# Mutating a minibinder against RNA polymerase subunit sigma-70

Target, sigma-70 from Bacillota (possibly one domain of it): MNFLNDERTITAIKNRNEAAINEVITKYSKLLWAVAGAVLNNMGSTQDVEECVADTFIYLWEHPDKYDPQRGKLKTWLSIVARTQAVNRCREISKRNTISLENTDFIDQLGVVDNILEAETRKFLIAAVNALGEPDREILIRRYYYDQKPKEIALAMDMSVKQVDNRLYQTKLKLRESLSN

Starting binder, 65 residues: MSPEYQRILSLVRRIIRGEIDASFSGESKSEFDRRQLREHYRELSEDAKNYGVNFTLEDLISFDD

Folding the sequences together gives this model.
Amino acid sequence: MNFLNDERTITAIKNRNEAAINEVITKYSKLLWAVAGAVLNNMGSTQDVEECVADTFIYLWEHPDKYDPQRGKLKTWLSIVARTQAVNRCREISKRNTISLENTDFIDQLGVVDNILEAETRKFLIAAVNALGEPDREILIRRYYYDQKPKEIALAMDMSVKQVDNRLYQTKLKLRESLSN
Amino acid sequence: MSPEYQRILSLVRRIIRGEIDASFSGESKSEFDRRQLREHYRELSEDAKNYGVNFTLEDLISFDD
């Protein structure tokens, strides 16, 4: 019988009933906040998470026919859309990232060498990281700048955990070799 | 940005920041409460399979703090 309430809600939204969408927003904003926040996971700002949640409700408002009550509950479908919005936001943030990594613990966290590096060697490693091709650059930055665990990176980048782990390993080997000649 | 987007974003922000009571939703007022996600976890995981998405609890609540 829960599906009956979802069907009435979708019908009202198709008829442009603003009270229906407001009720959905009130019911599900906190759930979608938790879902999008798990994906973004310190990447971006609180405003980025809020916008992912809003984008999810806009998607429902503009495309109510995309929800199929026979496939599942509205809250589940909204959660999937919110995850997709958050994944896309993470990708956008990563592509726009032009931060200087010199002023962070990023290089130290890489663990490419066992000791404190000279300033010139740190600059060389940062340049090597920034010259990496995608997705390896994004994976490395997520892991060591944003402190995301491999499972979190896999979720965010739509990869398996094994793929993330393997790419991290191979990329660190490449960086170590560049320091050795 | 449409006026509808701005209105929706404003309402979302007020609910998330605790400026509006969301009590008629039947959920706890606790913001960022992982308990709410855990309460929905099994239902979300089973329903998401119908959309070809595999939710796990760790994937949904993995921000450690």
């Amino acid at each position: 019988m829960n599906f009956l309430n979802d069907e009435r809600t979708i019908t009202a939204i198709k008829n442009r009933n603003e009270a229906a969408i407001n009720e959905v927003i009130t019911k599900y904003s906190k759930l979608l906040w938790a879902v999008a926040g798990a994906v973004l996971n310190n990447m971006g700002s609180t405003q980025d998470v809020e916008e992912c949640v809003a984008d999810t409700f806009i998607y429902l408002w503009e495309h109510p026919d995309k929800y199929d009550p026979q496939r599942g509950k509205l809250k589940t479908w909204l959660s999937i859309v919110a995850r997709t919005q958050a994944v896309n936001r993470c990708r956008e943030i990563s592509k726009r990232n032009t931060i200087s990594l010199e002023n962070t613990d990023f290089i130290d966290q890489l663990g490419v060498v066992d000791n404190i590096l000279e300033a010139e060697t740190r600059k060389f490693l940062i340049a090597a990281v920034n010259a990496l091709g995608e997705p390896d650059r994004e994976i490395l930055i997520r892991r060591y700048y944003y402190d995301q665990k491999p499972k979190e990176i896999a979720l965010a980048m739509d990869m398996s955990v094994k793929q993330v782990d393997n790419r991290l390993y191979q990329t660190k080997l490449k960086l170590r070799e560049s320091l050795s000649n | 940005m449409s006026p509808e987007y701005q209105r929706i974003l404003s309402l979302v922000r007020r609910i998330i920041r605790g400026e509006i009571d969301a009590s008629f939703s039947g959920e706890s007022k606790s913001e960022f409460d992982r308990r709410q996600l855990r309460e929905h976890y099994r239902e979300l995981s089973e329903d998401a399979k119908n959309y070809g998405v595999n939710f796990t609890l760790e994937d949904l609540i993995s921000f450690d703090d």

The site was mostly helical. The binder's first helix lay on a hydrophobic patch formed by target Ile25, Val53, Ala54, Phe57 and Ile58, edged by acidic Glu50, Glu51 and Asp55. Its second helix ran from target Trp33 to the loop at Arg71 to Lys73 and the adjoining helix bearing Thr76, Trp77 and Ile80. Its third helix reached target Ala38 and Leu155.

All structures and outcomes here were computed, not measured. Each trial mutated the baseline, meaning the best design up to that point.

## Trial 1: tyrosine 5 to phenylalanine, alanine 22 to tryptophan, leucine 60 to valine

Introducing these three mutations decreased the binder's predicted affinity, and they were dropped. Binder Tyr5 had packed against target Ile58 and hydrogen-bonded to Asp55, while binder Ala22 and Leu60 had only grazed target Lys30 and Ala38, respectively. Losing the tyrosine hydroxyl may have mattered, but the variant could not be placed reliably, and no mutation was tested alone.

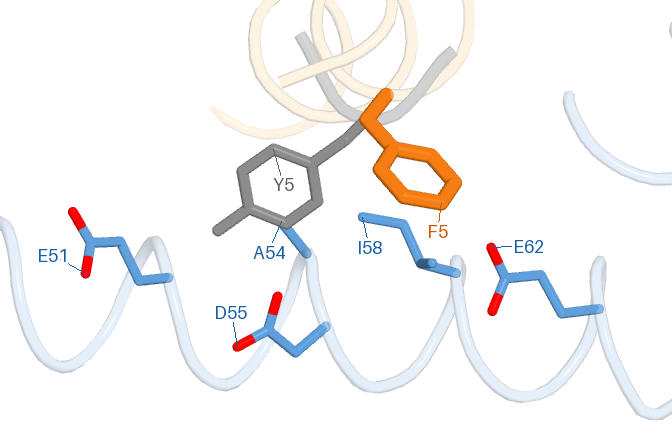
Tyrosine 5 to phenylalanine near target Asp55 and Ile58, with the old side chain gray, the new one orange and target residues blue. In every panel, a dashed line is a polar contact in that particular model; only those that persist from model to model count as bonds in the text.

## Trial 2: aspartate 47 to serine

The binder bearing aspartate 47 to serine was predicted to perform like the baseline, which was retained. Both side chains lay against target Thr76 and hydrogen-bonded to it, suggesting that this second-helix contact did not require a negative charge.

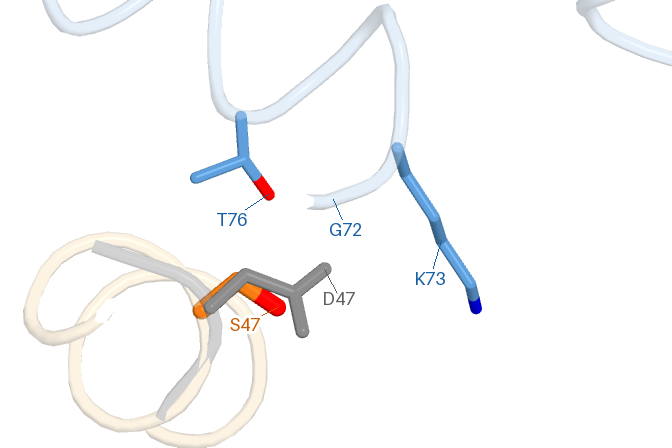
Aspartate 47 to serine beside target Gly72, Lys73 and Thr76.

## Trial 3: arginine 17 to lysine, tyrosine 51 to lysine, phenylalanine 55 to threonine

Our model estimated that these mutations diminished binding, and none was kept. Binder Arg17 had formed a salt bridge with target Glu50. Binder Tyr51 had nestled among target Arg71, Gly72, Trp77 and Ile80, and binder Phe55, in a loop, had covered target Ser79, Ile80 and Arg83. Replacing both rings with polar side chains plausibly stripped packing from around target Ile80, though there was no dependable model of the complex to confirm it.

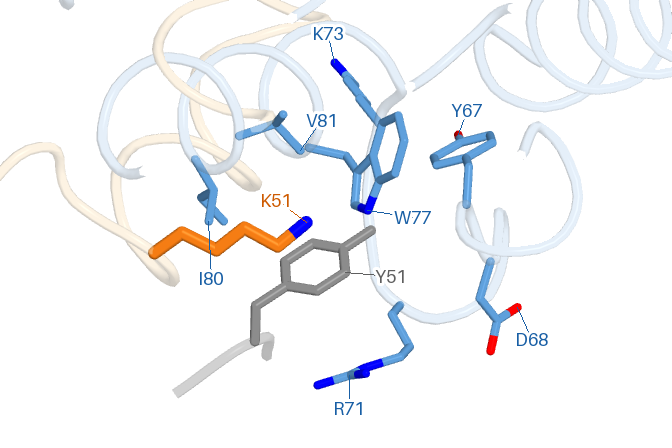
Tyrosine 51 to lysine, overlaid on the earlier design's pose, near target Arg71, Trp77 and Ile80.

## Trial 4: arginine 7 to tyrosine, phenylalanine 32 to histidine, glutamate 43 to arginine

Predicted binding dropped with these mutations, so the baseline stood. Binder Arg7 had only brushed target Glu18, but binder Phe32 had rested on target Trp33, and binder Glu43 had formed salt bridges with target Lys73 and Lys75. An arginine facing those lysines could be repelled. However, the variant's position on the target was uncertain, and any of the mutations might have contributed.

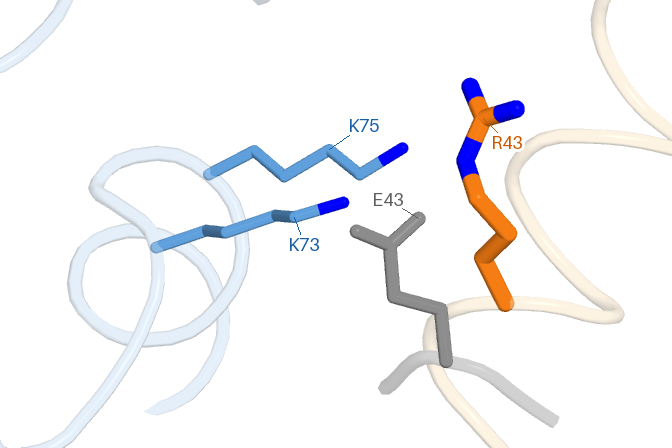
Glutamate 43 to arginine, overlaid on the earlier design's pose, near target Lys73 and Lys75.

## Trial 5: leucine 9 to alanine

With leucine 9 to alanine, the binder's modelled hold on the target was essentially unchanged, and the mutation was not adopted. In the first helix, Leu9 had contacted target Glu51 and Ala54, whereas alanine scarcely reached Ala54. The leucine's bulk therefore appeared dispensable.

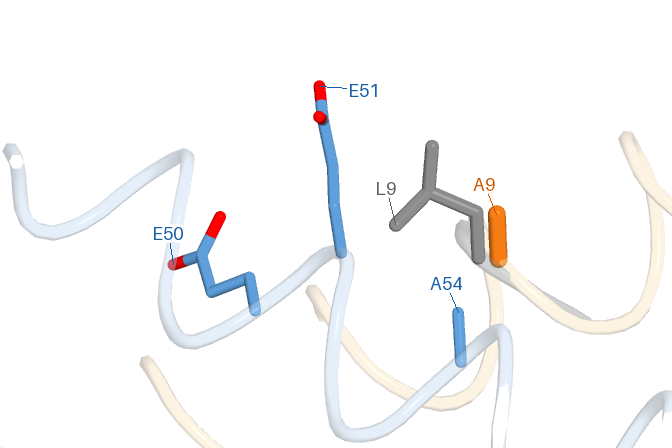
Leucine 9 to alanine opposite target Glu50, Glu51 and Ala54.

## Trial 6: tyrosine 51 to phenylalanine

Introducing tyrosine 51 to phenylalanine increased predicted affinity, and this variant became the baseline. At the end of the second helix, the ring kept its contacts with target Arg71, Gly72, Trp77 and Ile80 and added Tyr67 and Thr76. The residue's backbone also hydrogen-bonded to target Arg71. Phenylalanine lacks only the hydroxyl, whose removal may have let the ring settle more closely into this partly hydrophobic pocket.

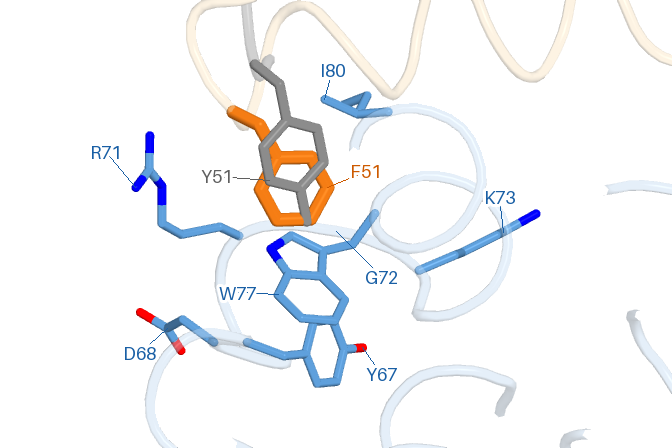
Tyrosine 51 to phenylalanine among target Tyr67, Arg71, Trp77 and Ile80.

## Trial 7: isoleucine 16 to valine

The binder bearing isoleucine 16 to valine underperformed the baseline in the prediction and was set aside. Binder Ile16 had leaned on target Ser29 and Trp33, while the shorter valine met Val53 and Phe57 instead. The change of partners suggested that the first helix had shifted, which may have cost more than the missing carbon itself.

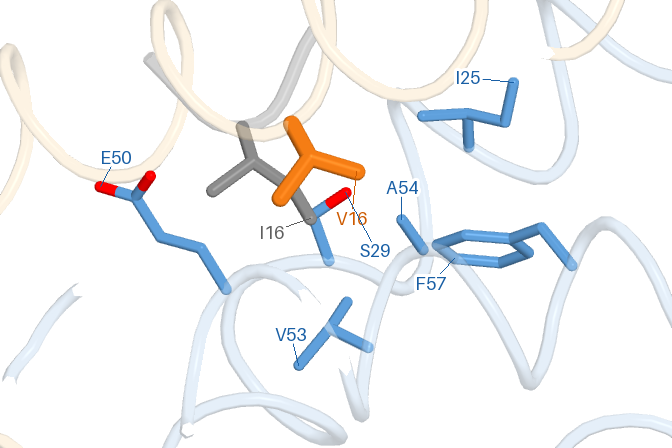
Isoleucine 16 to valine, with the old binder overlaid on the new pose, near target Ser29, Val53 and Phe57.

## Trial 8: aspartate 33 to arginine, histidine 40 to asparagine

Our model estimated that this pair greatly boosted binding, and both mutations entered the baseline. Binder Asp33 had made only glancing contact with target Trp33 and Ala34, whereas arginine lay along Trp33, Ala34, Gly37 and Ala38. It formed no salt bridge with the target, so any benefit probably came from its long side chain covering this nonpolar surface.

Further along the second helix, Asn40 preserved the histidine's contact with target Leu31 and made a hydrogen bond to Lys75 that the previous baseline lacked. The two contributions could not be separated.

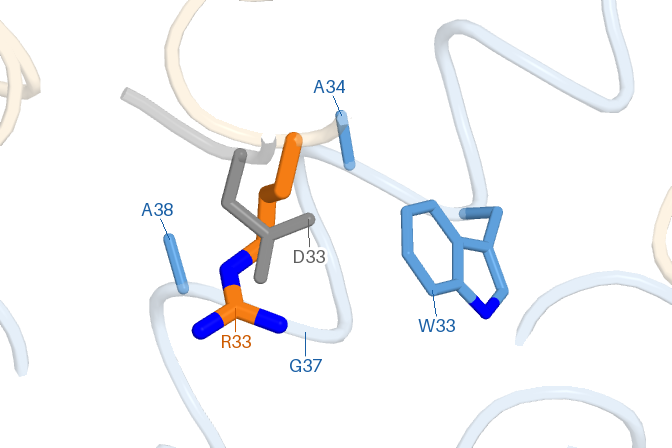
Aspartate 33 to arginine beside target Trp33, Ala34, Gly37 and Ala38.

## Trial 9: isoleucine 20 to threonine, leucine 37 to methionine

Given these two mutations, computed binding fell, and neither was retained. Binder residue 20 still touched target Trp33, and binder residue 37 still touched target Ala34 and Val35, so the local contacts did not explain the result. Losses elsewhere may have contributed: binder Asp47, Phe55 and Leu60 no longer packed against target Lys73, Ile80 and Ala38, respectively.

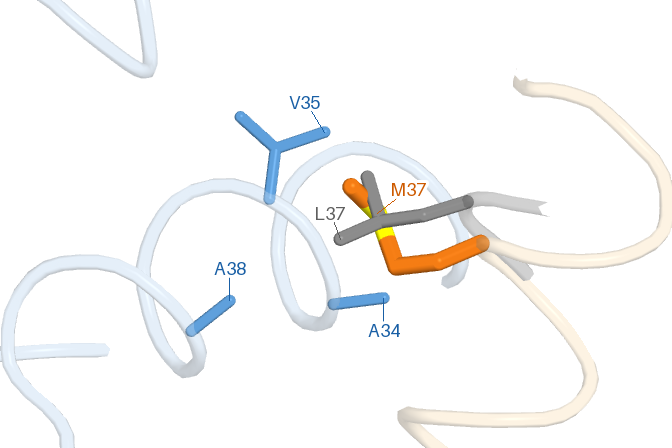
Leucine 37 to methionine near target Ala34, Val35 and Ala38.

## Trial 10: isoleucine 8 to aspartate, isoleucine 20 to valine, alanine 48 to leucine

With these mutations, the binder's predicted hold loosened, and the baseline remained. Binder Ile8 had sat among target Ile25, Ala54 and Ile58, but aspartate found no lasting contact, and neighboring binder Leu9 also lost its packing. Binder Val20 stayed on target Trp33, while binder Leu48 reached target Thr76 and Ile80 more fully than alanine had. Placing a charge at a hydrophobic patch seemed the likeliest cause, although it was not isolated.

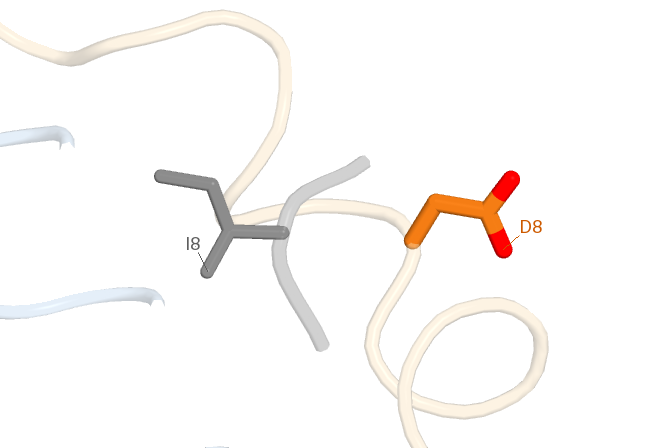
Isoleucine 8 to aspartate, with the old binder overlaid on the new pose and no target residue near enough to draw.

## Trial 11: leucine 37 to alanine, glutamate 58 to arginine

Introducing this pair decreased predicted affinity, and it was discarded. Alanine lost the packing that binder Leu37 had made against target Ala34 and Val35. In the third helix, Arg58 reached target Glu152, where glutamate had made no stable contact, and binder Asp59 gained a salt bridge with target Arg83. These peripheral gains may have been too little to replace the central hydrophobic contact.

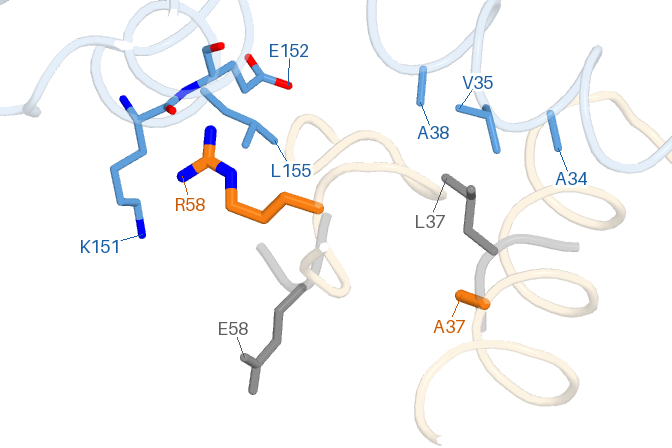
Leucine 37 to alanine and glutamate 58 to arginine, with target Ala34, Val35, Lys151 and Glu152.

## Trial 12: glutamine 36 to valine, leucine 44 to valine, aspartate 65 to glutamine

The binder bearing these mutations was predicted to outperform the baseline and replaced it. Binder Gln36 had packed only against target Ala34, while valine also engaged Lys30 and Leu31. Binder Val44 kept target Lys75 and Thr76 but gave up the leucine's contacts with Leu31 and Ser79. The binder's terminal residue 65 had no persistent contact in either form. A compact nonpolar side chain at position 36 may have suited the target helix better, but the gain could be assigned only to the whole set.

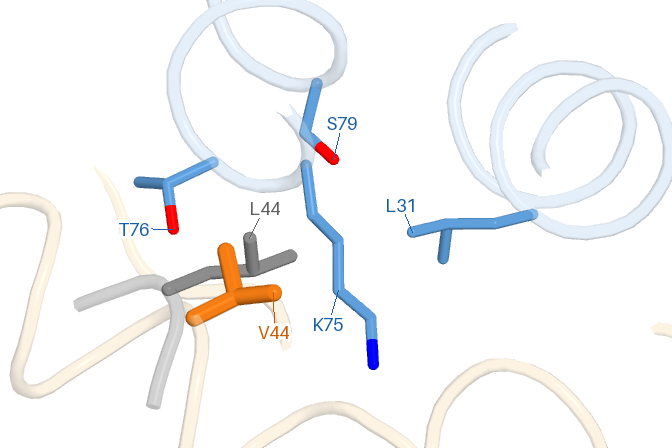
Leucine 44 to valine near target Leu31, Lys75, Thr76 and Ser79.

## Trial 13: isoleucine 16 to valine, isoleucine 61 to glutamate

Our model estimated that these mutations left binding about the same, and they were not carried forward. Binder Val16 remained on target Ser29 and Trp33, losing Val53, and binder residue 61 made no consistent contact before or after. Unlike in trial 7, valine did not switch partners, which may explain why it was tolerated. Both the baseline and the accompanying mutation differed, so the effect seemed to depend on context.

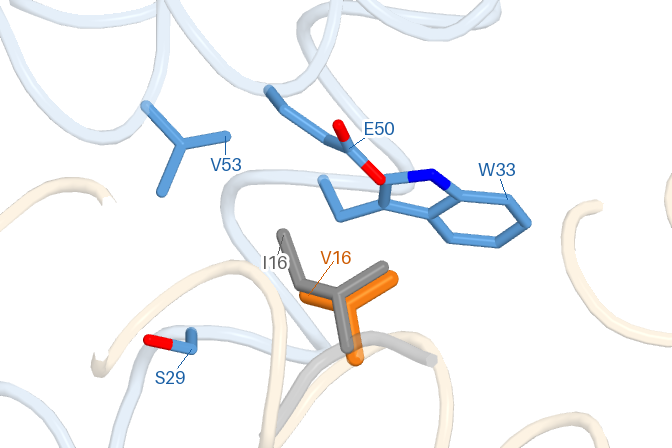
Isoleucine 16 to valine beside target Ser29, Trp33 and Val53.

## Trial 14: isoleucine 8 to valine, isoleucine 16 to tyrosine, valine 44 to serine

Predicted binding dropped sharply with this combination, and it was rejected. Binder Val8 still met target Ile25, Ala54 and Ile58. The bulky binder Tyr16 kept target Trp33 but traded Ser29 and Val53 for Thr46, while binder Ser44 left target Lys75 and only skimmed Thr76. The salt bridge from binder Arg17 to target Glu50 also disappeared. Disturbing the first and second helices together might account for the size of the loss.

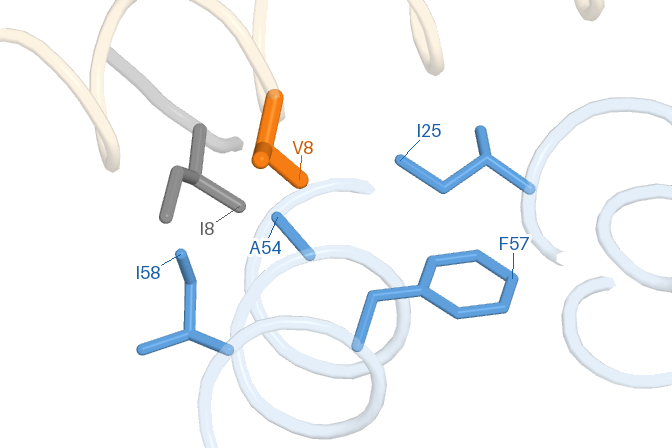
Isoleucine 8 to valine among target Ile25, Ala54, Phe57 and Ile58.

## Trial 15: arginine 33 to lysine, leucine 60 to lysine

With these two mutations, the binder's computed hold was about unchanged, and the baseline was kept. Binder Lys33 covered target Trp33, Ala34 and Gly37, though not Ala38, consistent with side-chain length mattering more than arginine's particular head group. Binder Lys60 lost the leucine's contact with target Leu155 and hardly reached Ala38. New contacts from binder Thr56 and Leu57 to target Arg83 may have compensated.

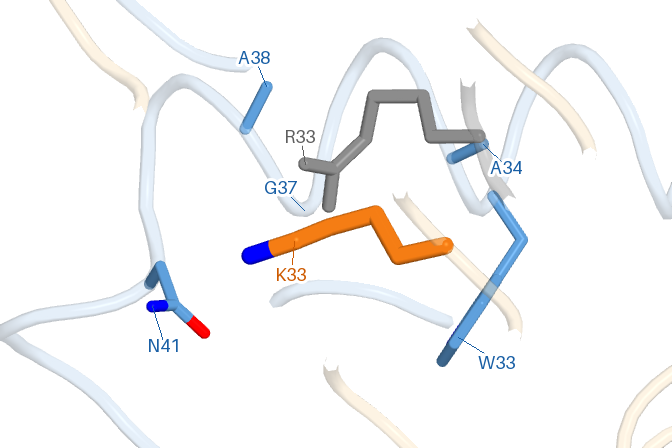
Arginine 33 to lysine near target Trp33, Ala34, Gly37 and Ala38.

## The final design

The best design came from trial 12. Its modelled interface was confident, and it was predicted to bind far better than the start. It carried aspartate 33 to arginine, glutamine 36 to valine, histidine 40 to asparagine, leucine 44 to valine, tyrosine 51 to phenylalanine and aspartate 65 to glutamine.

Final binder: MSPEYQRILSLVRRIIRGEIDASFSGESKSEFRRRVLRENYREVSEDAKNFGVNFTLEDLISFDQ

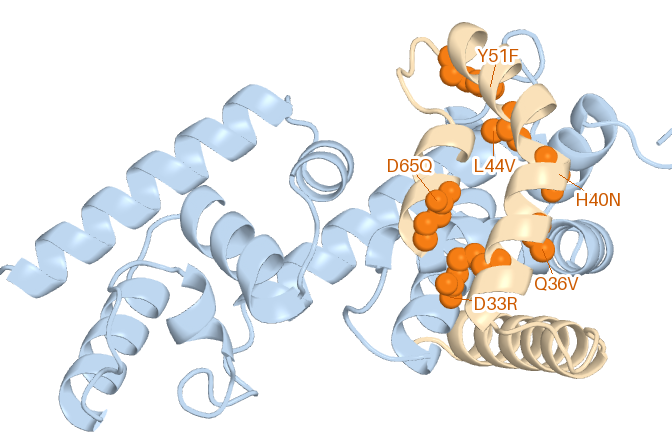
The final complex, with the target pale blue, the binder pale orange and side chains that differ from the start shown as orange spheres.

## What the predictions favored

On the binder's first helix, the predictions favored aliphatic side chains at positions 8, 11, 12, 15 and 16, covering the target surface around Ile25, Trp33 and Ala54. Binder Arg13 and Arg17 paired with target Glu50 at the rim.

On the second helix, they favored a long side chain at position 33, either arginine or lysine, along target Trp33 to Gly37, with nonpolar binder Val36 and Leu37 beside it. Binder Asn40, Glu43, Val44 and Asp47 supplied hydrogen bonds, complementary charge and packing around target Lys73, Lys75 and Thr76. The clearest single preference was phenylalanine over tyrosine at binder position 51, against target Trp77 and Ile80, with binder Phe55 nearby.

Binder positions 9, 47, 60 and 61 tolerated some change, while valine at 16 was acceptable in only one of two settings. The changes to avoid, all inferred from combined mutations, were a charge at binder position 8, a bulky ring at 16, truncation at 37, a positive charge at 43, serine at 44, and loss of the aromatic rings at 51 and 55.